Interviewer: What is the target, and where does the binder sit?

Designer: It is a bacterial DUF86 domain-containing protein. The site is a mostly helical surface mixing charged, polar and hydrophobic side chains. All structures and binding effects described here are computed predictions, not measurements.

Interviewer: The target sequence is MGNKTVVYKQKVQDNLAESRKHLLRLENAFDALGQNYTFPMSKDTFSKILSSVEHLAYSDQIIYRFSKLQDCMGAKLFRSVLLYEGENINKPFLDILNQLEAINIINVDEWFEIRDLRNEIAHEYDDDEEKAIEIINAIFKLRDELDTILRAVESLII

The starting minibinder, 83 residues long, is LVELVEALIKNSDNPPDAIVLLLYRALRSGDAESFTAVHRIAVHFFLFHDDDDDDDYDDDDDDDDDDAFDKFFFLTLQYAKRQ

Backbone model:
């Protein structure tokens, strides 16, 4: 292996470590809420979360960590994987995603679902209780796909 | 109160650190109104504030924000214990 491959592998490992930190904290927040609530949650469940500063803090952690995880994967991890593979990364993001799909790292349609949720979070109204429920339930559903992607990258760079 | 807190954070050289400092001061003083106001602004800052530029490179800022978010989360849990 050349020196570039070792350097690019280290970049992927660093980006994986950051991504795994976010996913762990997201999962820990769901576990903490799971002591008192069932997911996917109902409107009744969320009104109880709103009445508890502690439980609301964990819901904030879920949203923050999902956003950071998606940002880290999309902005850093994906391009570093292609660099490790010896590919050119100076191209539109859709081309990056198509190449990752070709090597079985991601499903492009599922990644766009994750990105659409991240964009929805950025534009959410603060006091929309139904929207908050939808966002947290969607994150609950999508967290397994995020783990699947990270496992695929980890297997690739062994 | 909220408008004043927003102005202080917006004009700060380091908004994430300003948020943490204001939360810490509100927690120490036992001022629930101030804590609630800063907490609402902090949630908006960390969760909803984003640049429109897709290619903006802010890695240094991201590291500072993540550390500040951890402090925000910790201070919020400390506040919850006092309730």
């Amino acid at each position: 292996m050349g020196n570039k491959t070792v350097v690019y592998k280290q970049k992927v490992q660093d980006n994986l470590a950051e991504s795994r930190k976010h996913l762990l904290r997201l999962e820990n927040a769901f576990d903490a809420l799971g002591q008192n609530y069932t997911f996917p949650m109902s409107k009744d469940t969320f009104s109880k979360i709103l009445s508890s500063v502690e439980h609301l803090a964990y819901s904030d952690q879920i949203i923050y960590r999902f956003s950071k995880l998606q940002d880290c994967m999309g902005a850093k991890l994906f391009r570093s994987v292609l660099l490790y593979e010896g590919e050119n990364i100076n191209k539109p993001f859709l081309d990056i995603l198509n190449q990752l799909e070709a090597i079985n790292i991601i499903n492009v349609d599922e990644w766009f679902e994750i990105r659409d949720l991240r964009n929805e979070i950025a534009h959410e109204y603060d006091d929309d209780e139904e929207k908050a429920i939808e966002i947290i339930n969607a994150i609950f559903k999508l967290r397994d796909e995020l783990d699947t992607i990270l496992r695929a990258v980890e297997s690739l760079i062994i | 109160l909220v408008e004043l807190v927003e102005a202080l954070i917006k004009n700060s050289d380091n908004p994430p650190d300003a948020i943490v400092l204001l939360l810490y001061r509100a927690l120490r003083s036992g001022d629930a109104e101030s804590f609630t106001a800063v907490h609402r602004i902090a949630v908006h800052f960390f969760l909803f504030h984003d640049d429109d530029d897709d290619d903006d490179y802010d890695d240094d800022d991201d590291d500072d924000d993540d550390d500040a978010f951890d402090k925000f989360f910790f201070l919020t849990l400390q506040y919850a214990k006092r309730q």

Each candidate is made from, and compared with, the best design so far, the template. What does the binder mutation F73N do?

Designer: Predicted affinity is lower, so F73 stays. From binder helix 5, its ring rests against target A57, Y58 and Q61. Asparagine offers a hydrogen bond to the A57 backbone instead. Binder L77 picks up contact with A57 and Y58, but that apparently cannot replace a large nonpolar side chain at 73.

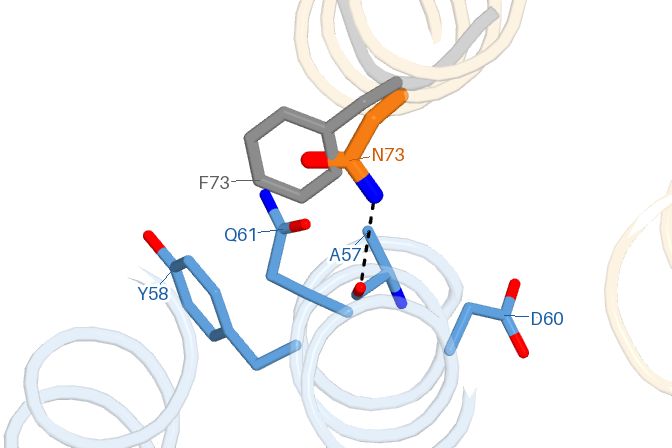
F73N near target A57, Y58 and Q61, with the old side chain gray, the new one orange and target residues blue. Here and below, any dashes link polar atoms that lie close in one sampled model; a bond that most other predictions lack is treated as absent in the text.

Interviewer: What about D62E/D65V?

Designer: This pair is predicted to improve binding, and it becomes the template. In helix 5, binder D62 forms a salt bridge with target K68. The longer glutamate pairs with target K76 instead, despite approaching the target's negative E18. Position 65 only grazes target Y64 as either residue. The new pairing or the removal of a charge from this acidic stretch may help, but neither is isolated.

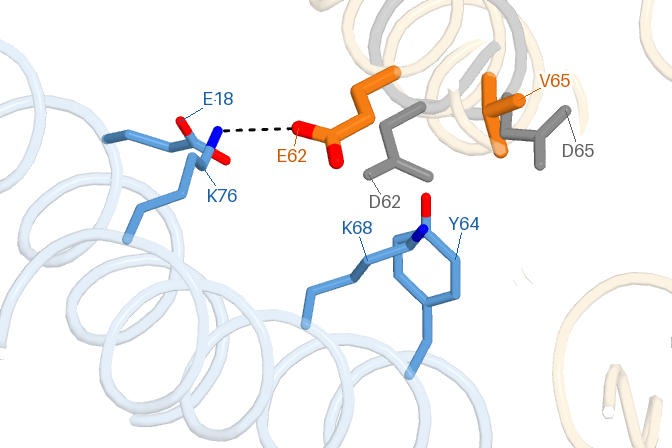
D62E/D65V with target E18, Y64, K68 and K76.

Interviewer: And D50A/F69Y?

Designer: Predicted affinity is about the same, so neither mutation is kept. Binder D50, in a loop, lies against target H123 and hydrogen-bonds to it, while alanine just brushes target A122. In helix 5, tyrosine keeps phenylalanine's packing against target Q61 and Y64 and adds a hydrogen bond to the Q61 backbone. Salt bridges to target K11 and K21 appear elsewhere, while binder T76 leaves target A57. Gains and losses may cancel.

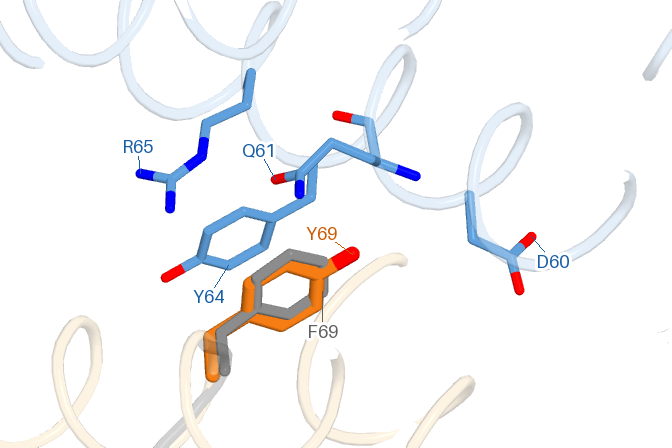
F69Y beside target D60, Q61, Y64 and R65.

Interviewer: How does L47M/F69L fare?

Designer: It is predicted to impair binding severely, and the template stands. Binder L47, in helix 3, nestles against target D60 and I63, while F69 covers target Q61 and Y64. The candidate cannot be placed reliably, so its contacts are unknown. Losing the flat ring at 69 is a plausible cause, though the more flexible methionine could contribute.

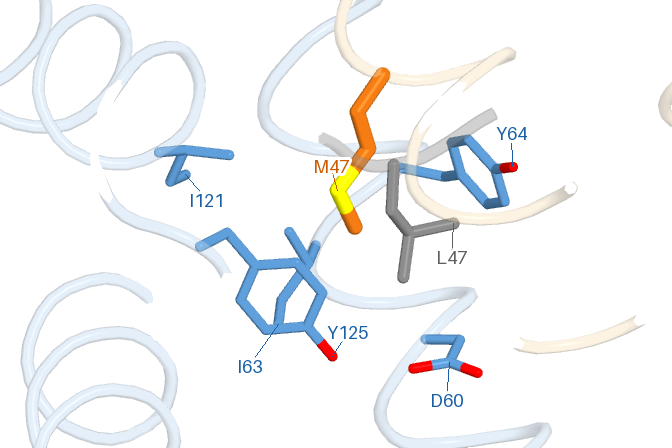
L47M among target D60, I63, Y64, I121 and Y125.

Interviewer: What happens with D66V/T76Y?

Designer: Predicted affinity is far lower, and both helix 5 mutations are dropped. Binder D66 makes salt bridges with target K21 and R65 and a hydrogen bond to Y64, none of which a valine side chain can supply. Binder T76 sits against target A57, where tyrosine may be too bulky. With no dependable model of this complex, both explanations are conjecture.

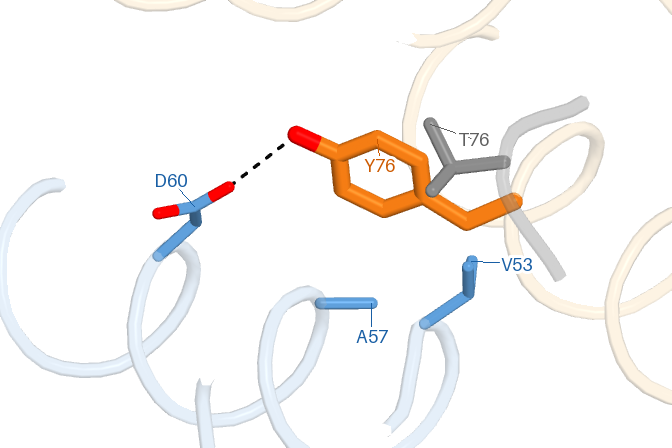
T76Y near target V53, A57 and D60.

Interviewer: And D66Y/F69W?

Designer: This candidate is predicted to impair binding and is set aside. Y66 loses the aspartate's polar interactions and finds no stable partner. W69 spreads over target D60, Q61 and Y64 and hydrogen-bonds to Q61. The binder also shifts: its H39 and V43 meet target D60, its L47 leaves that residue, and its E62 parts from target K76. The bigger rings may force a less favorable seating.

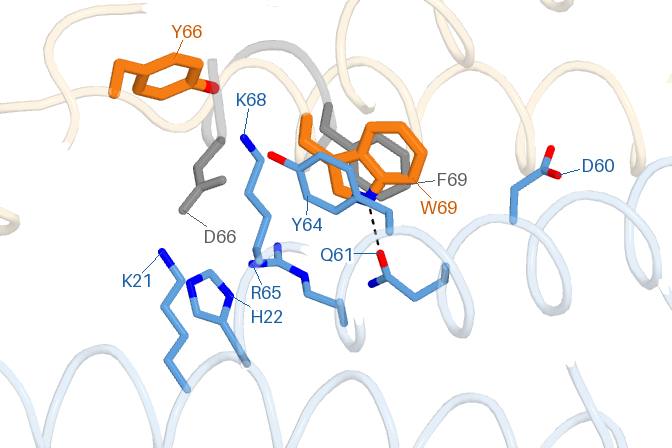
D66Y/F69W with target K21, D60, Q61, Y64 and R65.

Interviewer: What does H39Y/F69Y give?

Designer: Higher predicted affinity, making this the template. In helix 3, binder H39 hardly reaches target D60. Tyrosine hydrogen-bonds to it and packs against target L56, a good use of a ring tipped with a hydroxyl. Y69 again adds its bond to the target's Q61 backbone. Binder V43 replaces L47 against D60, while L47 gains target Y125 and binder D70 gains target K21. F69Y brings no net gain alongside D50A, which points toward Y39, without proving it acts alone.

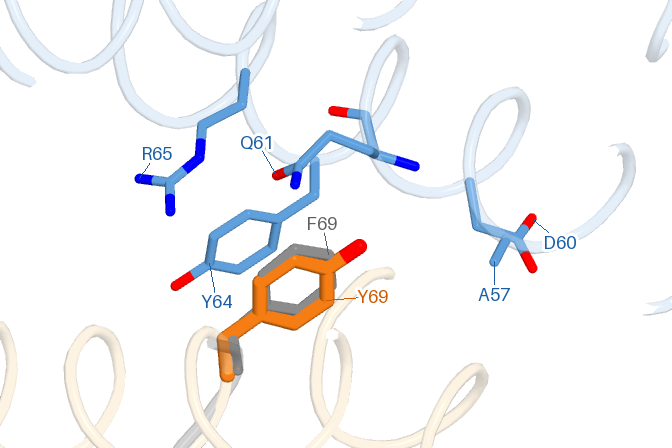
F69Y amid target A57, D60, Q61, Y64 and R65.

Interviewer: What about reversing a charge with E62K?

Designer: Predicted binding hardly changes, so E62 remains. Glutamate pairs with target K76 while sitting near the like-charged E18, and lysine does the opposite. Each has an attraction and a repulsion, which probably explains the tie.

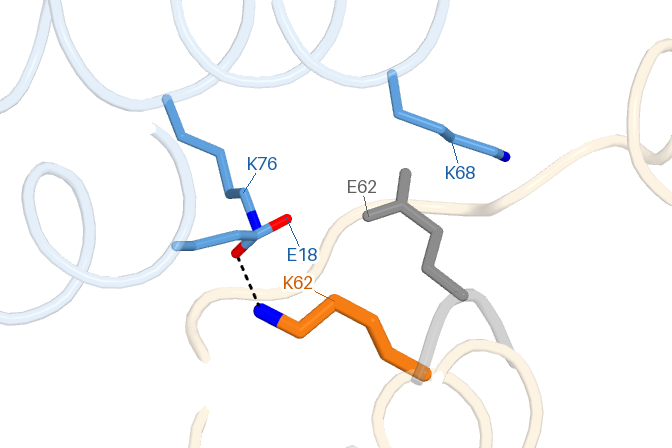
E62K with target E18, K68 and K76.

Interviewer: How does Y39V/Y69N compare?

Designer: Its predicted affinity is much lower, so both tyrosines stay. No trustworthy placement emerges. Valine probably cannot span target L56 and D60 as Y39 does, and its side chain cannot hydrogen-bond. Asparagine lacks the broad face that Y69 lays on target Q61 and Y64. Either loss could dominate.

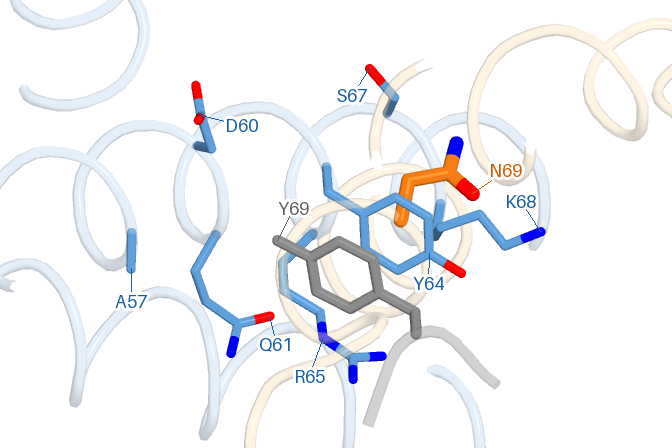
Y69N, overlaid on the template's pose, near target D60, Q61, Y64 and R65.

Interviewer: And Y39Q/L47W?

Designer: The pair is predicted to impair binding greatly and is discarded. Glutamine gives up the packing on target L56 and the hydrogen bond to D60, which it now only skims. Tryptophan retains leucine's contacts with target I63, Y64 and Y125, and adds packing on D60 and a hydrogen bond to its backbone. Those additions may fail to offset losing Y39, or the bulk may carry its own cost.

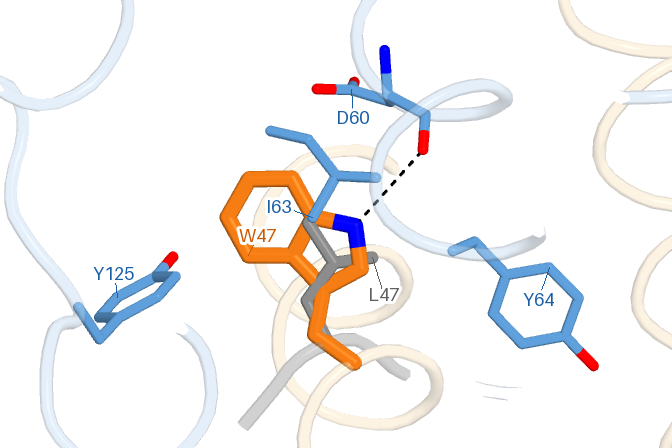
L47W against target D60, I63, Y64 and Y125.

Interviewer: What does F73M do?

Designer: Predicted affinity is higher, and M73 joins the template. Methionine touches the same target residues as phenylalanine: A57, Y58 and Q61. Elsewhere, binder L47 trades target Y64 for I121, and binder D66 and Y69 lose their hydrogen bonds, so the contacts alone don't explain the gain. A flexible nonpolar chain may fit this patch better than a rigid ring, while preserving the coverage that asparagine lacks.

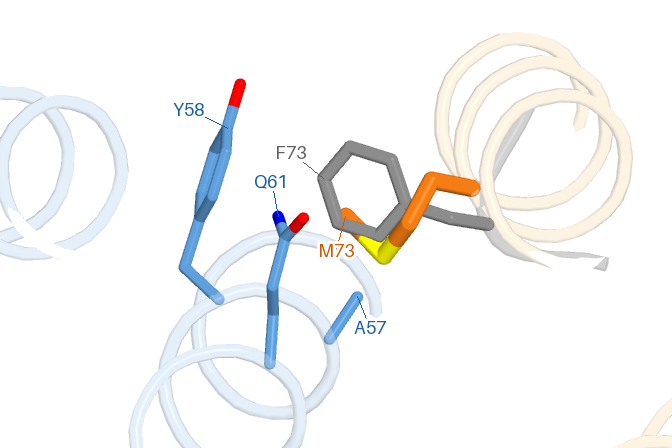
F73M against target A57, Y58 and Q61.

Interviewer: What about D50A by itself?

Designer: It leaves predicted affinity essentially level and isn't adopted. In this template, the loop aspartate has no lasting target contact, and alanine scarcely reaches target K68. There seems little to gain or lose.

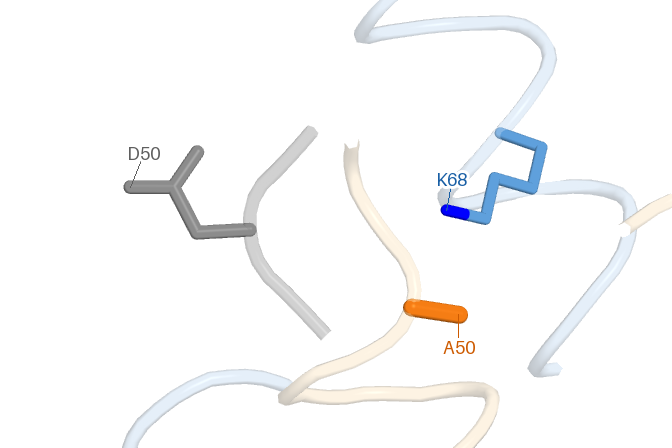
D50A near target K68, with the earlier binder superimposed on the new pose.

Interviewer: And E3D/Y69F?

Designer: Predicted affinity is lower, so the template holds. Binder position 3, in helix 1, makes no consistent target contact either way. At 69, both rings cover target Q61 and Y64, and the template already lacks the hydrogen bond to Q61. Binder L47 loses target I121, while D66 regains its bond to target Y64. Tyrosine may subtly favor a better seating, but E3D could also matter, since aspartate suits helices less than glutamate does.

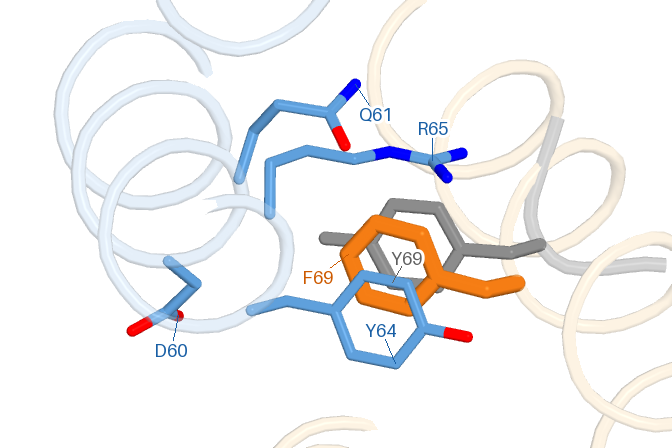
Y69F beside target D60, Q61, Y64 and R65.

Interviewer: How does L47H/D66F turn out?

Designer: Binding is predicted to stay about the same, and neither mutation is carried forward. Histidine holds target I63 and swaps I121 and Y125 for Y64. Phenylalanine forfeits the salt bridges to target K21 and R65, and only brushes R25. However, binder D67 now pairs with R65, suggesting that a neighboring acid can cover for D66.

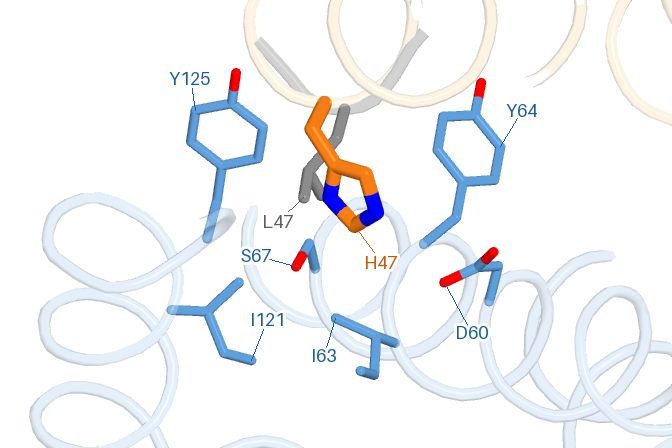
L47H among target I63, Y64, I121 and Y125.

Interviewer: And D51N?

Designer: There is no appreciable change in predicted affinity, so D51 stays. This binder loop residue forms a salt bridge with target K68, whereas neutral asparagine makes only glancing contact. The bridge seems to contribute little, perhaps because water competes for it.

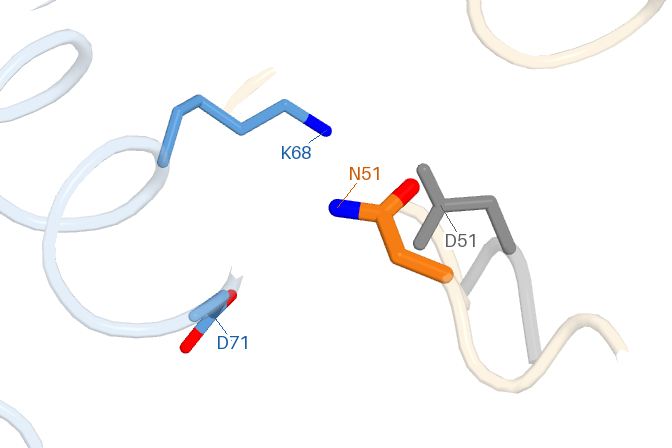
D51N near target K68 and D71.

Interviewer: Which design is best overall?

Designer: The one carrying H39Y/D62E/D65V/F69Y/F73M. Its predicted affinity is far higher than the starting design's, and its interface is modelled with confidence. Its sequence is LVELVEALIKNSDNPPDAIVLLLYRALRSGDAESFTAVYRIAVHFFLFHDDDDDDDYDDDDEDDVDDAYDKFMFLTLQYAKRQ

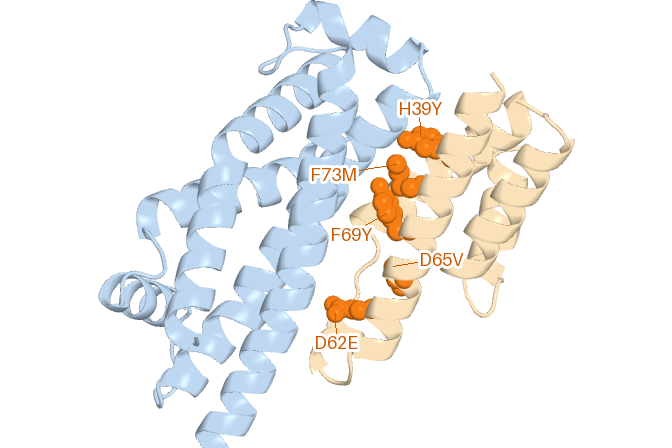
The final complex, with the target pale blue, the binder pale orange and side chains that differ from the start as orange spheres.

Interviewer: What does this target want from a binder?

Designer: The predictions favor close packing from binder helices 3 and 5. They favor tyrosine at 39, reaching target L56 and D60; a ring at 69, probably best as tyrosine, over target Q61 and Y64; and methionine at 73 against target A57, Y58 and Q61. Leucine suits position 47, beside target I63, though histidine is tolerated alongside D66F.

Around that core, binder acids at 66 and 70 meet the target's basic K21, R25 and R65, with D66 apparently replaceable when a neighbor compensates. Charge at 50, 51 and 62 seems to matter little. The predictions disfavor asparagine at 73, as well as combinations that shrink 39, remove or enlarge the ring at 69, or put bulky aromatics at 47 or 76, although those paired mutations leave each one's share uncertain.